Designing a minibinder against an NTF2 family protein from Dyadobacter

The target is a nuclear transport factor 2 (NTF2) family protein from Dyadobacter, and the sequence used here may represent one domain of it.

Target sequence: MKRNILIFIFLILAATSFKYRSKTQAGILNPDSRVLIEQIADSSHDPDLGIKTEKDEIRSLENQEREAFIKKDTAKLSSLWSAALVVTNPDNSVETLSDIKIDFSKNRKPMVSFDRIIEKITINDNVAVVMGHETTTVSLDSDYQEKGVTRRFTNIWMKNGSDWKLAARQATNISEK

The binder is a helical minibinder of 70 residues.

Starting binder sequence: SSSGMTEEQKDFQRAFAEGYRESIKELQKEIDDLENSGDDDKDTKKEIKELKKQKKIAQEMLDNIEADLA

This is the structural model for those sequences.
């Protein structure tokens, strides 16, 4: 059984109550384990721990976007990308979300690999700025020829309510192989 | 879950679906042009097979999006 189907069935069975019930596993533990779990949960009010948790969330979102690109998972991209998303591409073009979606759907070059290295995350209120570099490799003409491109990037995530969405990106080519 | 898609997210997916529809039309035209060219050598047959594979993949992507929107 595919992992996504199993997770989806679990959430559907109690779309509202299972999300609330995901916390009951901590409440079923014996008293000593309950005390420890409550001490860990109370650390979520620590401002320094909250910042670490948000940075870990941003790292996860960055990886989820990377994976969605590889898999052409448009539903995942739709959940990650802001409707106001704008991108400056390495060729100096500026694209809005509609341009990005059209280009994505028409791209026929199979992506062989996509490696993303995050170097810095800065979070200020509802804005997260991510800087790093990434290397993508695509197949050329289906003849085992490959072209790798390394890019310097900045991604800006903005939080609306509880959800972070990618709002802006700029990338610059730094090498081609 | 349908609760995972707002109307904005559905509009998002509709735009992806339109991109795949355009890709499928372009792939079909390329296939038709090659099939009508009169060239039936092995390289032309291989290219047609690859284009049909790409069209099948694009159709599967479109079908998945349309199922999510239903």
């Amino acid at each position: 059984m595919k992992r996504n189907i199993l997770i989806f069935i679990f959430l559907i069975l109690a779309a509202t109550s299972f999300k609330y019930r995901s916390k009951t596993q901590a409440g079923i533990l014996n008293p000593d384990s309950r005390v420890l779990i409550e001490q860990i949960a109370d650390s979520s009010h620590d401002p320094d721990l909250g910042i670490k948790t948000e940075k870990d969330e941003i790292r996860s979102l960055e990886n989820q976007e990377r994976e969605a690109f590889i898999k052409k998972d448009t539903a995942k991209l739709s959940s990650l990308w802001s409707a106001a998303l704008v991108v400056t591409n390495p060729d100096n073009s500026v694209e809005t979300l509609s341009d990005i979606k059209i280009d994505f759907s028409k791209n026929r070059k199979p992506m062989v690999s996509f490696d993303r290295i995050i170097e810095k995350i800065t979070i200020n209120d509802n804005v997260a700025v991510v800087m790093g570099h990434e290397t993508t490799t695509v197949s050329l003409d289906s003849d085992y020829q490959e072209k790798g491109v390394t890019r310097r990037f900045t991604n800006i995530w903005m939080k609306n309510g509880s959800d972070w969405k990618l709002a802006a990106r700029q990338a610059t080519n730094i090498s081609e192989k | 879950s349908s609760s995972g898609m707002t109307e904005e997210q559905k509009d998002f997916q509709r735009a992806f679906a339109e991109g795949y529809r355009e890709s499928i039309k372009e792939l079909q035209k390329e296939i038709d042009d090659l099939e009508n060219s009169g060239d039936d050598d092995k390289d032309t047959k291989k290219e047609i097979k690859e284009l049909k594979k790409q069209k099948k993949i694009a159709q599967e992507m479109l079908d998945n999006i349309e199922a999510d929107l239903a």

The site is a largely helical stretch of the target running from about K72 to R108. It offers the hydrophobic side chains of L77, W81, L97 and F104, small polar residues such as T74, S78 and S105, and the positive charges of K72, K101, K106 and R108. The starting binder lays its first helix along this surface, while its second helix reaches target K72.

All structures and binding changes described here are a computer model's predictions, not experimental observations. Each mutant is made from, and compared with, the best design so far, called the incumbent. Every change is to a binder residue.

1. The first mutant combines F12Q, L27I and M61F. The predicted outcome for engagement of the target is a loss. In the incumbent, F12 in helix 1 rests on target S78, W81, L97 and K101. Farther along that helix, L27 meets target R108, and M61 in helix 2 meets target K72. The mutant has no reliable binding arrangement, so its contacts cannot be described. Placing a polar amide on a partly hydrophobic patch is a plausible cost, but the three changes cannot be separated.

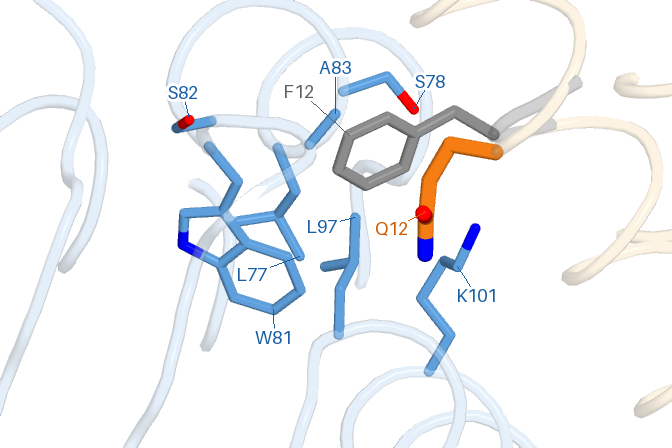
Close-up of F12Q near target S78, W81, L97 and K101, with the old side chain in gray, the new one in orange and target residues in blue. These views use one predicted model apiece and draw its polar contacts as dashes; the description keeps to bonds found in a majority of the models.

2. It would seem that S1W, F12D, F16Q and E26T together leave predicted affinity lower. Binder S1, in the terminal loop, has no lasting contact to lose. F16 in helix 1, however, lies against target T74, L77, W81, K101 and F104, and E26 forms a salt bridge with target K106. This mutant exchanges both phenylalanines for polar residues and removes the bridging charge. The model cannot place it with confidence, probably because so much nonpolar surface is gone.

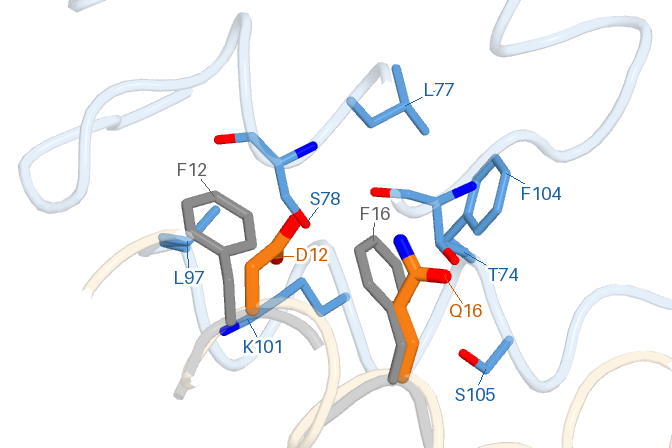
Close-up of F16Q and F12D with target T74, L77, L97, K101 and F104.

3. Carrying F16L alone, the binder is expected to attach less firmly. The original ring fits among target L77, W81 and F104, and the backbone at this position hydrogen-bonds to target S105. With leucine, no dependable pose emerges. Because leucine is itself hydrophobic and comfortable in a helix, the inference is that this spot needs the size or flat shape of the ring as well as its nonpolar character.

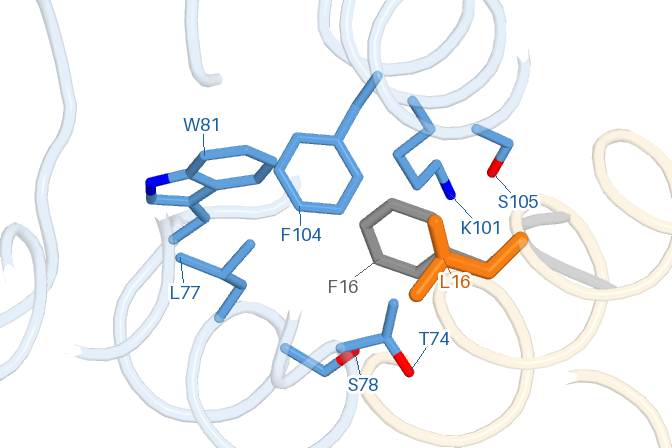
Close-up of F16L with target T74, L77, W81, K101 and F104.

4. The computed outcome of F16M, Y20Q, S23A and E50K is a loss. Besides the ring at 16, the mutant gives up that of Y20, which lies on target S105 one helical turn away. Binder S23 only grazes S105, and E50 in helix 2 makes no steady contact. The resulting complex is too uncertain to interpret. Flexible methionine may be a poor substitute for phenylalanine, although the other changes could contribute.

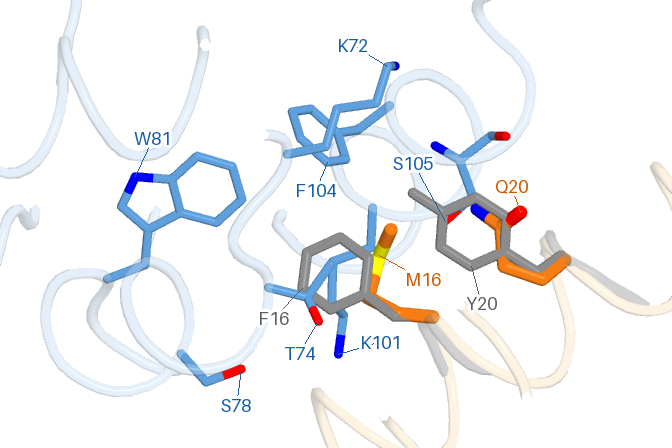
Close-up of F16M and Y20Q with target T74, W81, F104 and S105.

5. E8I appears to leave predicted affinity about where it was. Near the start of helix 1, E8 just brushes target A83, whereas isoleucine packs against it. The binder shifts, bringing its Q9 onto target S78 and S79 and its F12 onto target S82, but drawing F12, A15 and F16 away from target K101. These gains and losses apparently cancel, and the change is not kept.

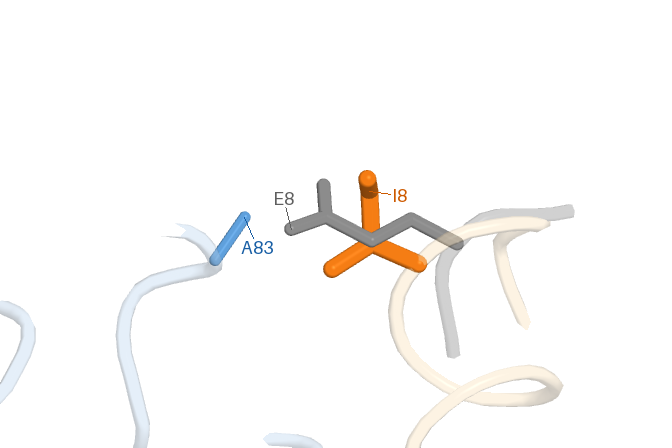
Close-up of E8I with target A83.

6. With F12I, the binder is predicted to attach more firmly. Isoleucine keeps the contacts that phenylalanine made with target S78, L97 and K101, though it no longer reaches W81. Nearby, binder Q9 now settles against target S79. A smaller side chain that remains hydrophobic may let this end of the helix sit more snugly. The mutant becomes the incumbent.

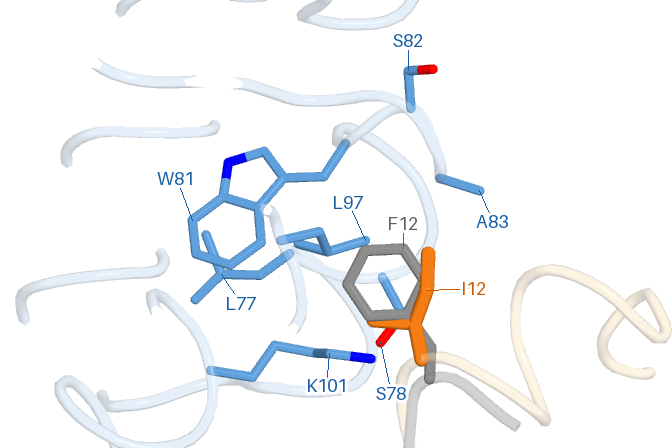
Close-up of F12I with target S78, W81, L97 and K101.

7. The modelled outcome of E26D, L27P, E30K and M61L is a large loss. In the incumbent, E26 and E30 pair with target K106 and R108, L27 lies against R108, and M61 touches target K72. No credible pose is found for the mutant, and several causes are possible. Aspartate shortens the reach toward K106, lysine puts a positive charge opposite R108, and proline interrupts the backbone hydrogen bonding of helix 1.

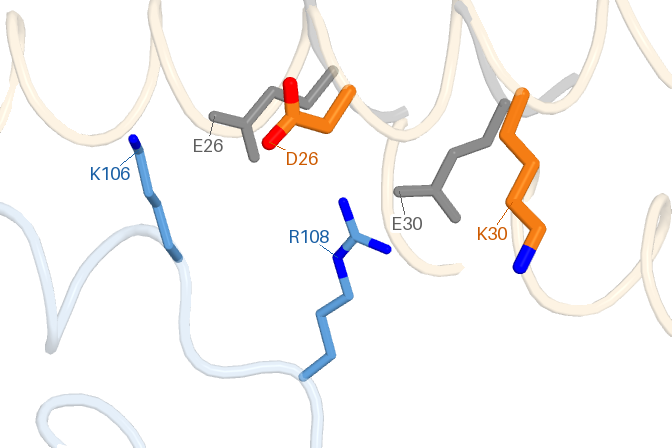
Close-up of E26D and E30K with target K106 and R108.

8. F16N leaves computed affinity much lower. Asparagine is short and polar, and is ill suited to cover target L77, W81 and F104 as the ring does. The model finds no convincing placement for the binder. Together with the result for leucine, this single change suggests that position 16 anchors the interface through a large aromatic side chain.

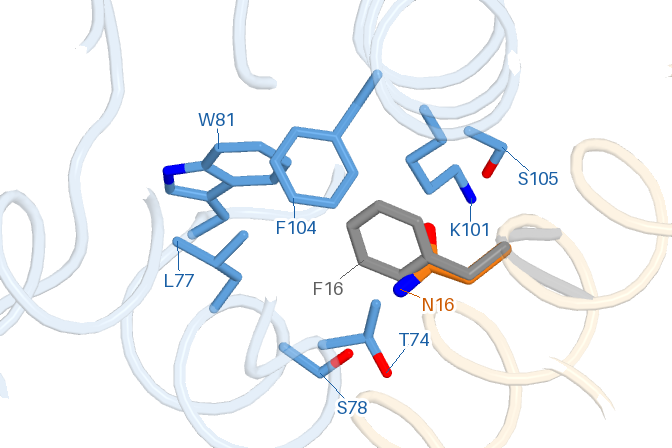
Close-up of F16N with target T74, L77, W81, K101 and F104.

9. Carrying Q54E, the binder is expected to hold the target more firmly. Q54 in helix 2 already rests against target R108. Glutamate, of nearly the same size and shape, preserves that packing and adds a salt bridge. Binder L27 loses its own contact with R108, but the new charge pair seems to outweigh this. The change is carried forward.

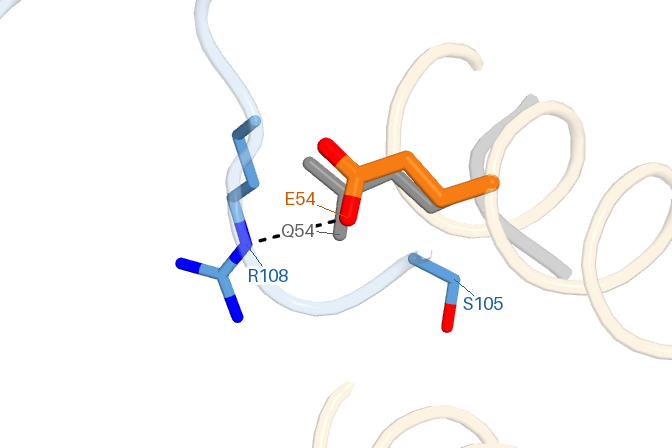
Close-up of Q54E with target S105 and R108.

10. The predicted outcome of Q13L, G19A and S23A, all in helix 1, is an improvement. L13 still packs on target T74 and S78, without the hydrogen bond that glutamine made to T74. G19 had only skimmed the target, while A19 rests on its I100 and I102. A23 trades serine's hydrogen bonds with target D103 and S105 for packing on F104. As the binder shifts, its F16 moves from target F104 to I100 and its E26 loses the bridge to target K106. Added nonpolar contact may explain the gain, as may the greater helix propensity of the new residues. All three are kept, with no way to credit any one.

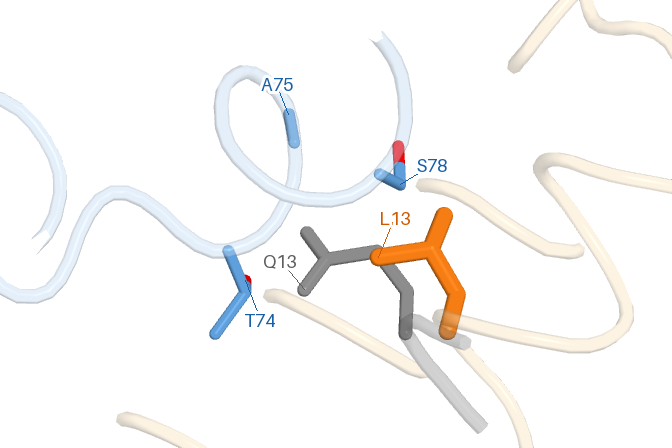
Close-up of Q13L with target T74, A75 and S78.

11. F16L, Y20E, L27M and L51A together leave modelled affinity far lower. In the incumbent, F16 sits on target L77, W81 and I100, while Y20 and L27 both contact target F104. The mutant lands on a different surface. There L16 meets target T154, I156, R169 and Q170, E20 hydrogen-bonds to T154, and M27 scarcely reaches R152. Position 51 in helix 2 has no steady target contact in either design. Losing both aromatic rings probably releases the helix from its original site, and the new contacts do not compensate.

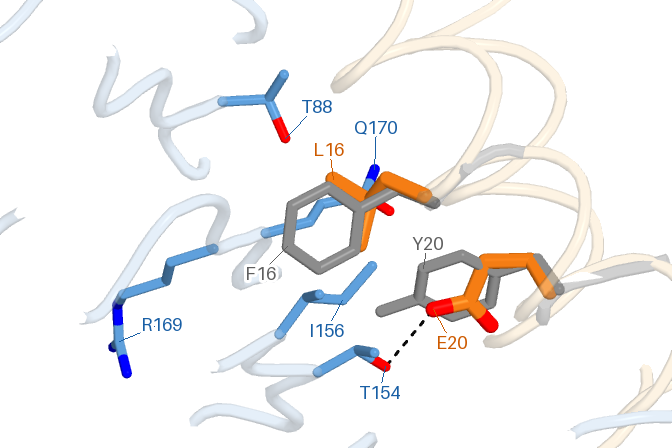
Close-up of F16L and Y20E with target T154, I156, R169 and Q170.

12. With A15G, L27I, A58M and M61Y, the binder is predicted to attach more firmly. G15 gives up alanine's contact with target L97 and only brushes K101. Positions 27 and 58 both move from target F104 to R108, and Y61 packs on target K72, which methionine had come to touch only lightly. The binder shifts again, gaining contact with target A75 and K101, including a backbone hydrogen bond between binder I12 and K101, while losing some around S78, W81 and S82. The larger residues in helix 2 may help by covering the hydrocarbon portions of lysine and arginine. The whole set passes into the incumbent.

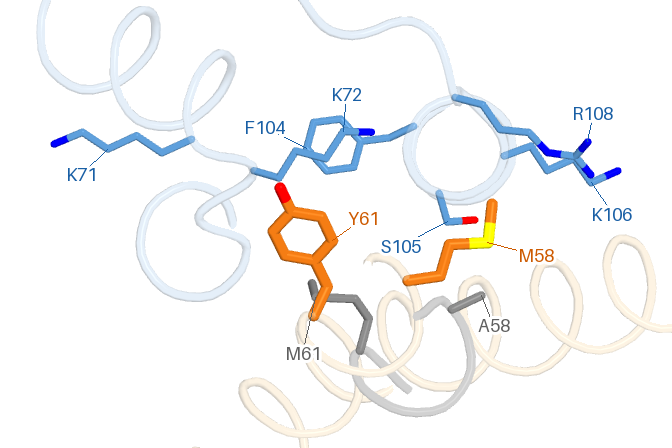
Close-up of A58M and M61Y with target K72, F104 and R108.

13. The computed outcome of S3E, E50K, K53R and N64K is an improvement. None of the original residues, whether in the terminal loop or in helix 2, touches the target steadily. Among the new ones, only K50 makes a glancing contact, with target D141. A weak attraction between these opposite charges is possible, but the contacts do not really explain the gain. All four changes are retained.

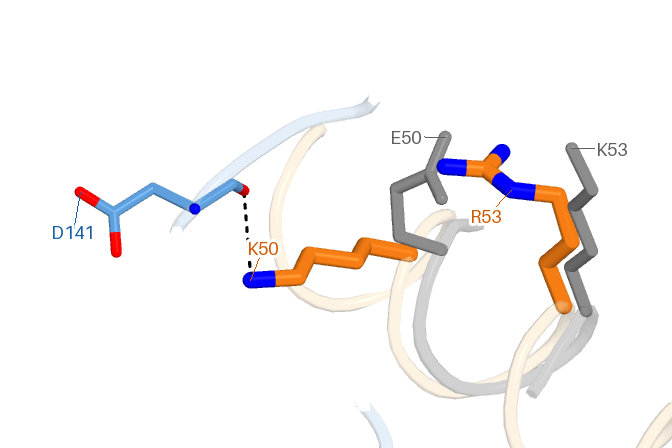
Close-up of E50K and K53R with target D141.

14. It would seem that Q9N, G15E, Y20D and I27L leave predicted affinity much lower. In the incumbent, Q9 lies on target S79, G15 is close to K101, Y20 covers S105 and I27 meets R108. The mutant cannot be positioned reliably. Glutamate may crowd the space that glycine leaves open, and aspartate can neither replace the surface of tyrosine nor support a helix well. Which change matters most is unresolved.

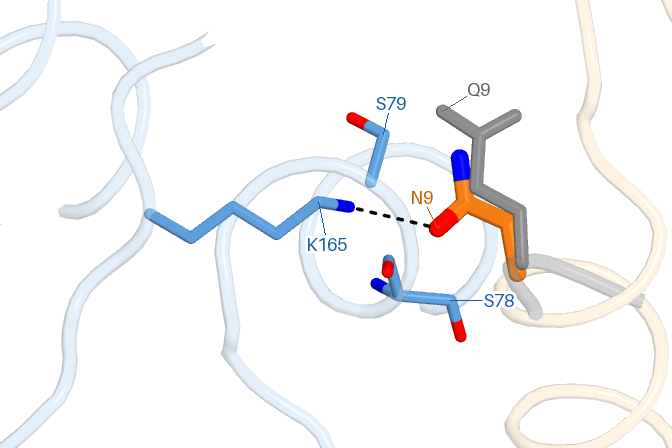
Close-up of Q9N with target S78, S79 and K165.

15. Carrying Y20A, E26H, Y61F and I65V, the binder is expected to attach less firmly. It also adopts a different pose. Y20 rested on target S105, but A20 hardly reaches K101. E26, which in the incumbent again bridges to target K106, becomes a histidine with no stable partner. In helix 2, position 61 moves from target K72 to S98 and K101, and position 65 from T74 to I102. The missing ring and charge pair may both have helped to hold the helices in register.

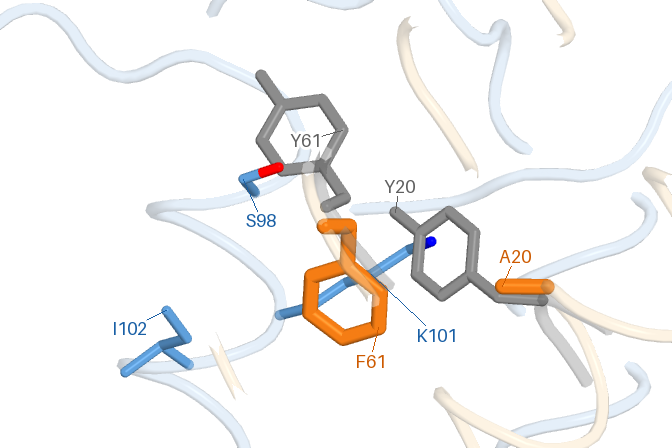
Close-up of Y61F and Y20A with target S98, K101 and I102.

16. The predicted outcome of I27W is essentially no change. Isoleucine contacts target R108, and the much larger tryptophan spans both K106 and R108. In exchange, binder A23 loses contact with target S105, E30 loses its salt bridge to R108, and M58 no longer packs on that arginine. The ring seems to gain its contacts at its neighbors' expense, and the incumbent keeps I27.

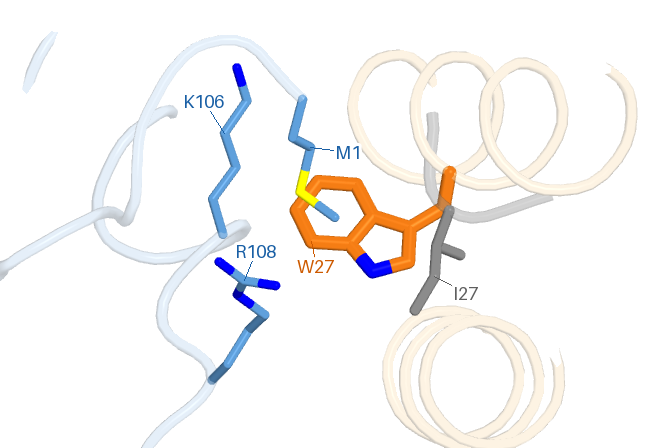
Close-up of I27W with target K106 and R108.

17. E8K, Y20F, E30S and Y61W leave computed affinity far lower. In the incumbent, E8 packs on target A83 and hydrogen-bonds to its backbone, E30 pairs with R108, and the two tyrosines lie on S105 and K72. No trustworthy pose remains for the mutant. Both rings stay aromatic, but the hydroxyls are gone and position 61 is bulkier. Removing two acids and adding a lysine may also be unfavorable at so positive a site.

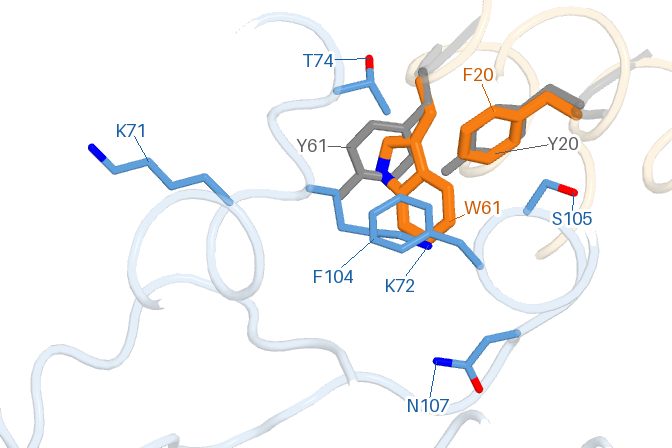
Close-up of Y61W and Y20F with target K72, T74, F104 and S105.

18. With Q9M, L13F, I27L and K50E, the binder is predicted to attach much less firmly. The affected contacts are Q9 with target S79, L13 with T74, A75 and, through a backbone hydrogen bond, S78, I27 with R108, and K50, marginally, with D141. The model gives no settled complex. Phenylalanine may be too bulky where leucine lies against small target residues, and E50 restores a negative charge near D141, but neither explanation is tested alone.

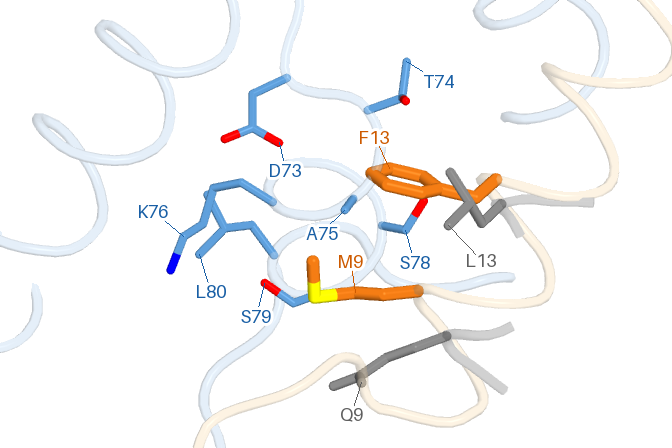
Close-up of L13F and Q9M with target T74, A75, S78 and S79.

The best design overall is mutant 13, which accumulates the changes from mutants 6, 9, 10, 12 and 13. It is predicted to bind far better than the starting design, and its interface is modelled with confidence.

Final binder sequence: SSEGMTEEQKDILRGFAEAYREAIKEIQKEIDDLENSGDDDKDTKKEIKKLKREKKIMQEYLDKIEADLA

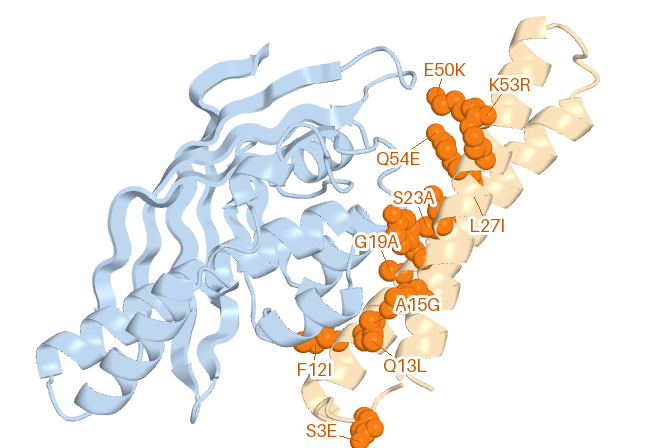
The final complex, with the target in pale blue, the binder in pale orange and side chains that differ from the start as orange spheres.

For this target, the predictions favor a helix anchored by phenylalanine at binder position 16, set against target T74, L77, W81, K101 and F104. Position 12 does better with compact, hydrophobic isoleucine than with phenylalanine. Leucine at 13, alanines at 19 and 23, and tyrosine at 20 complete this face, although the evidence for them comes only from combined changes.

Around the anchor, the predictions favor matching the target's positive residues. Glutamates at binder positions 26 and 30 pair with target K106 and R108, and a glutamate at 54, beside R108, has the support of a single change. Binder I27 and M58 also pack along that arginine, while Y61 covers target K72 and I65 meets target T74.

The clearest thing to avoid is replacing F16, even with hydrophobic leucine. Mutants with a polar residue at 12, a proline within helix 1, or a replacement for Y20, E26 or E30 also fare worse in the model, though always alongside other changes. Extra hydrophobic bulk at 8 or 27 brings no predicted benefit, apparently because the contacts it adds displace others.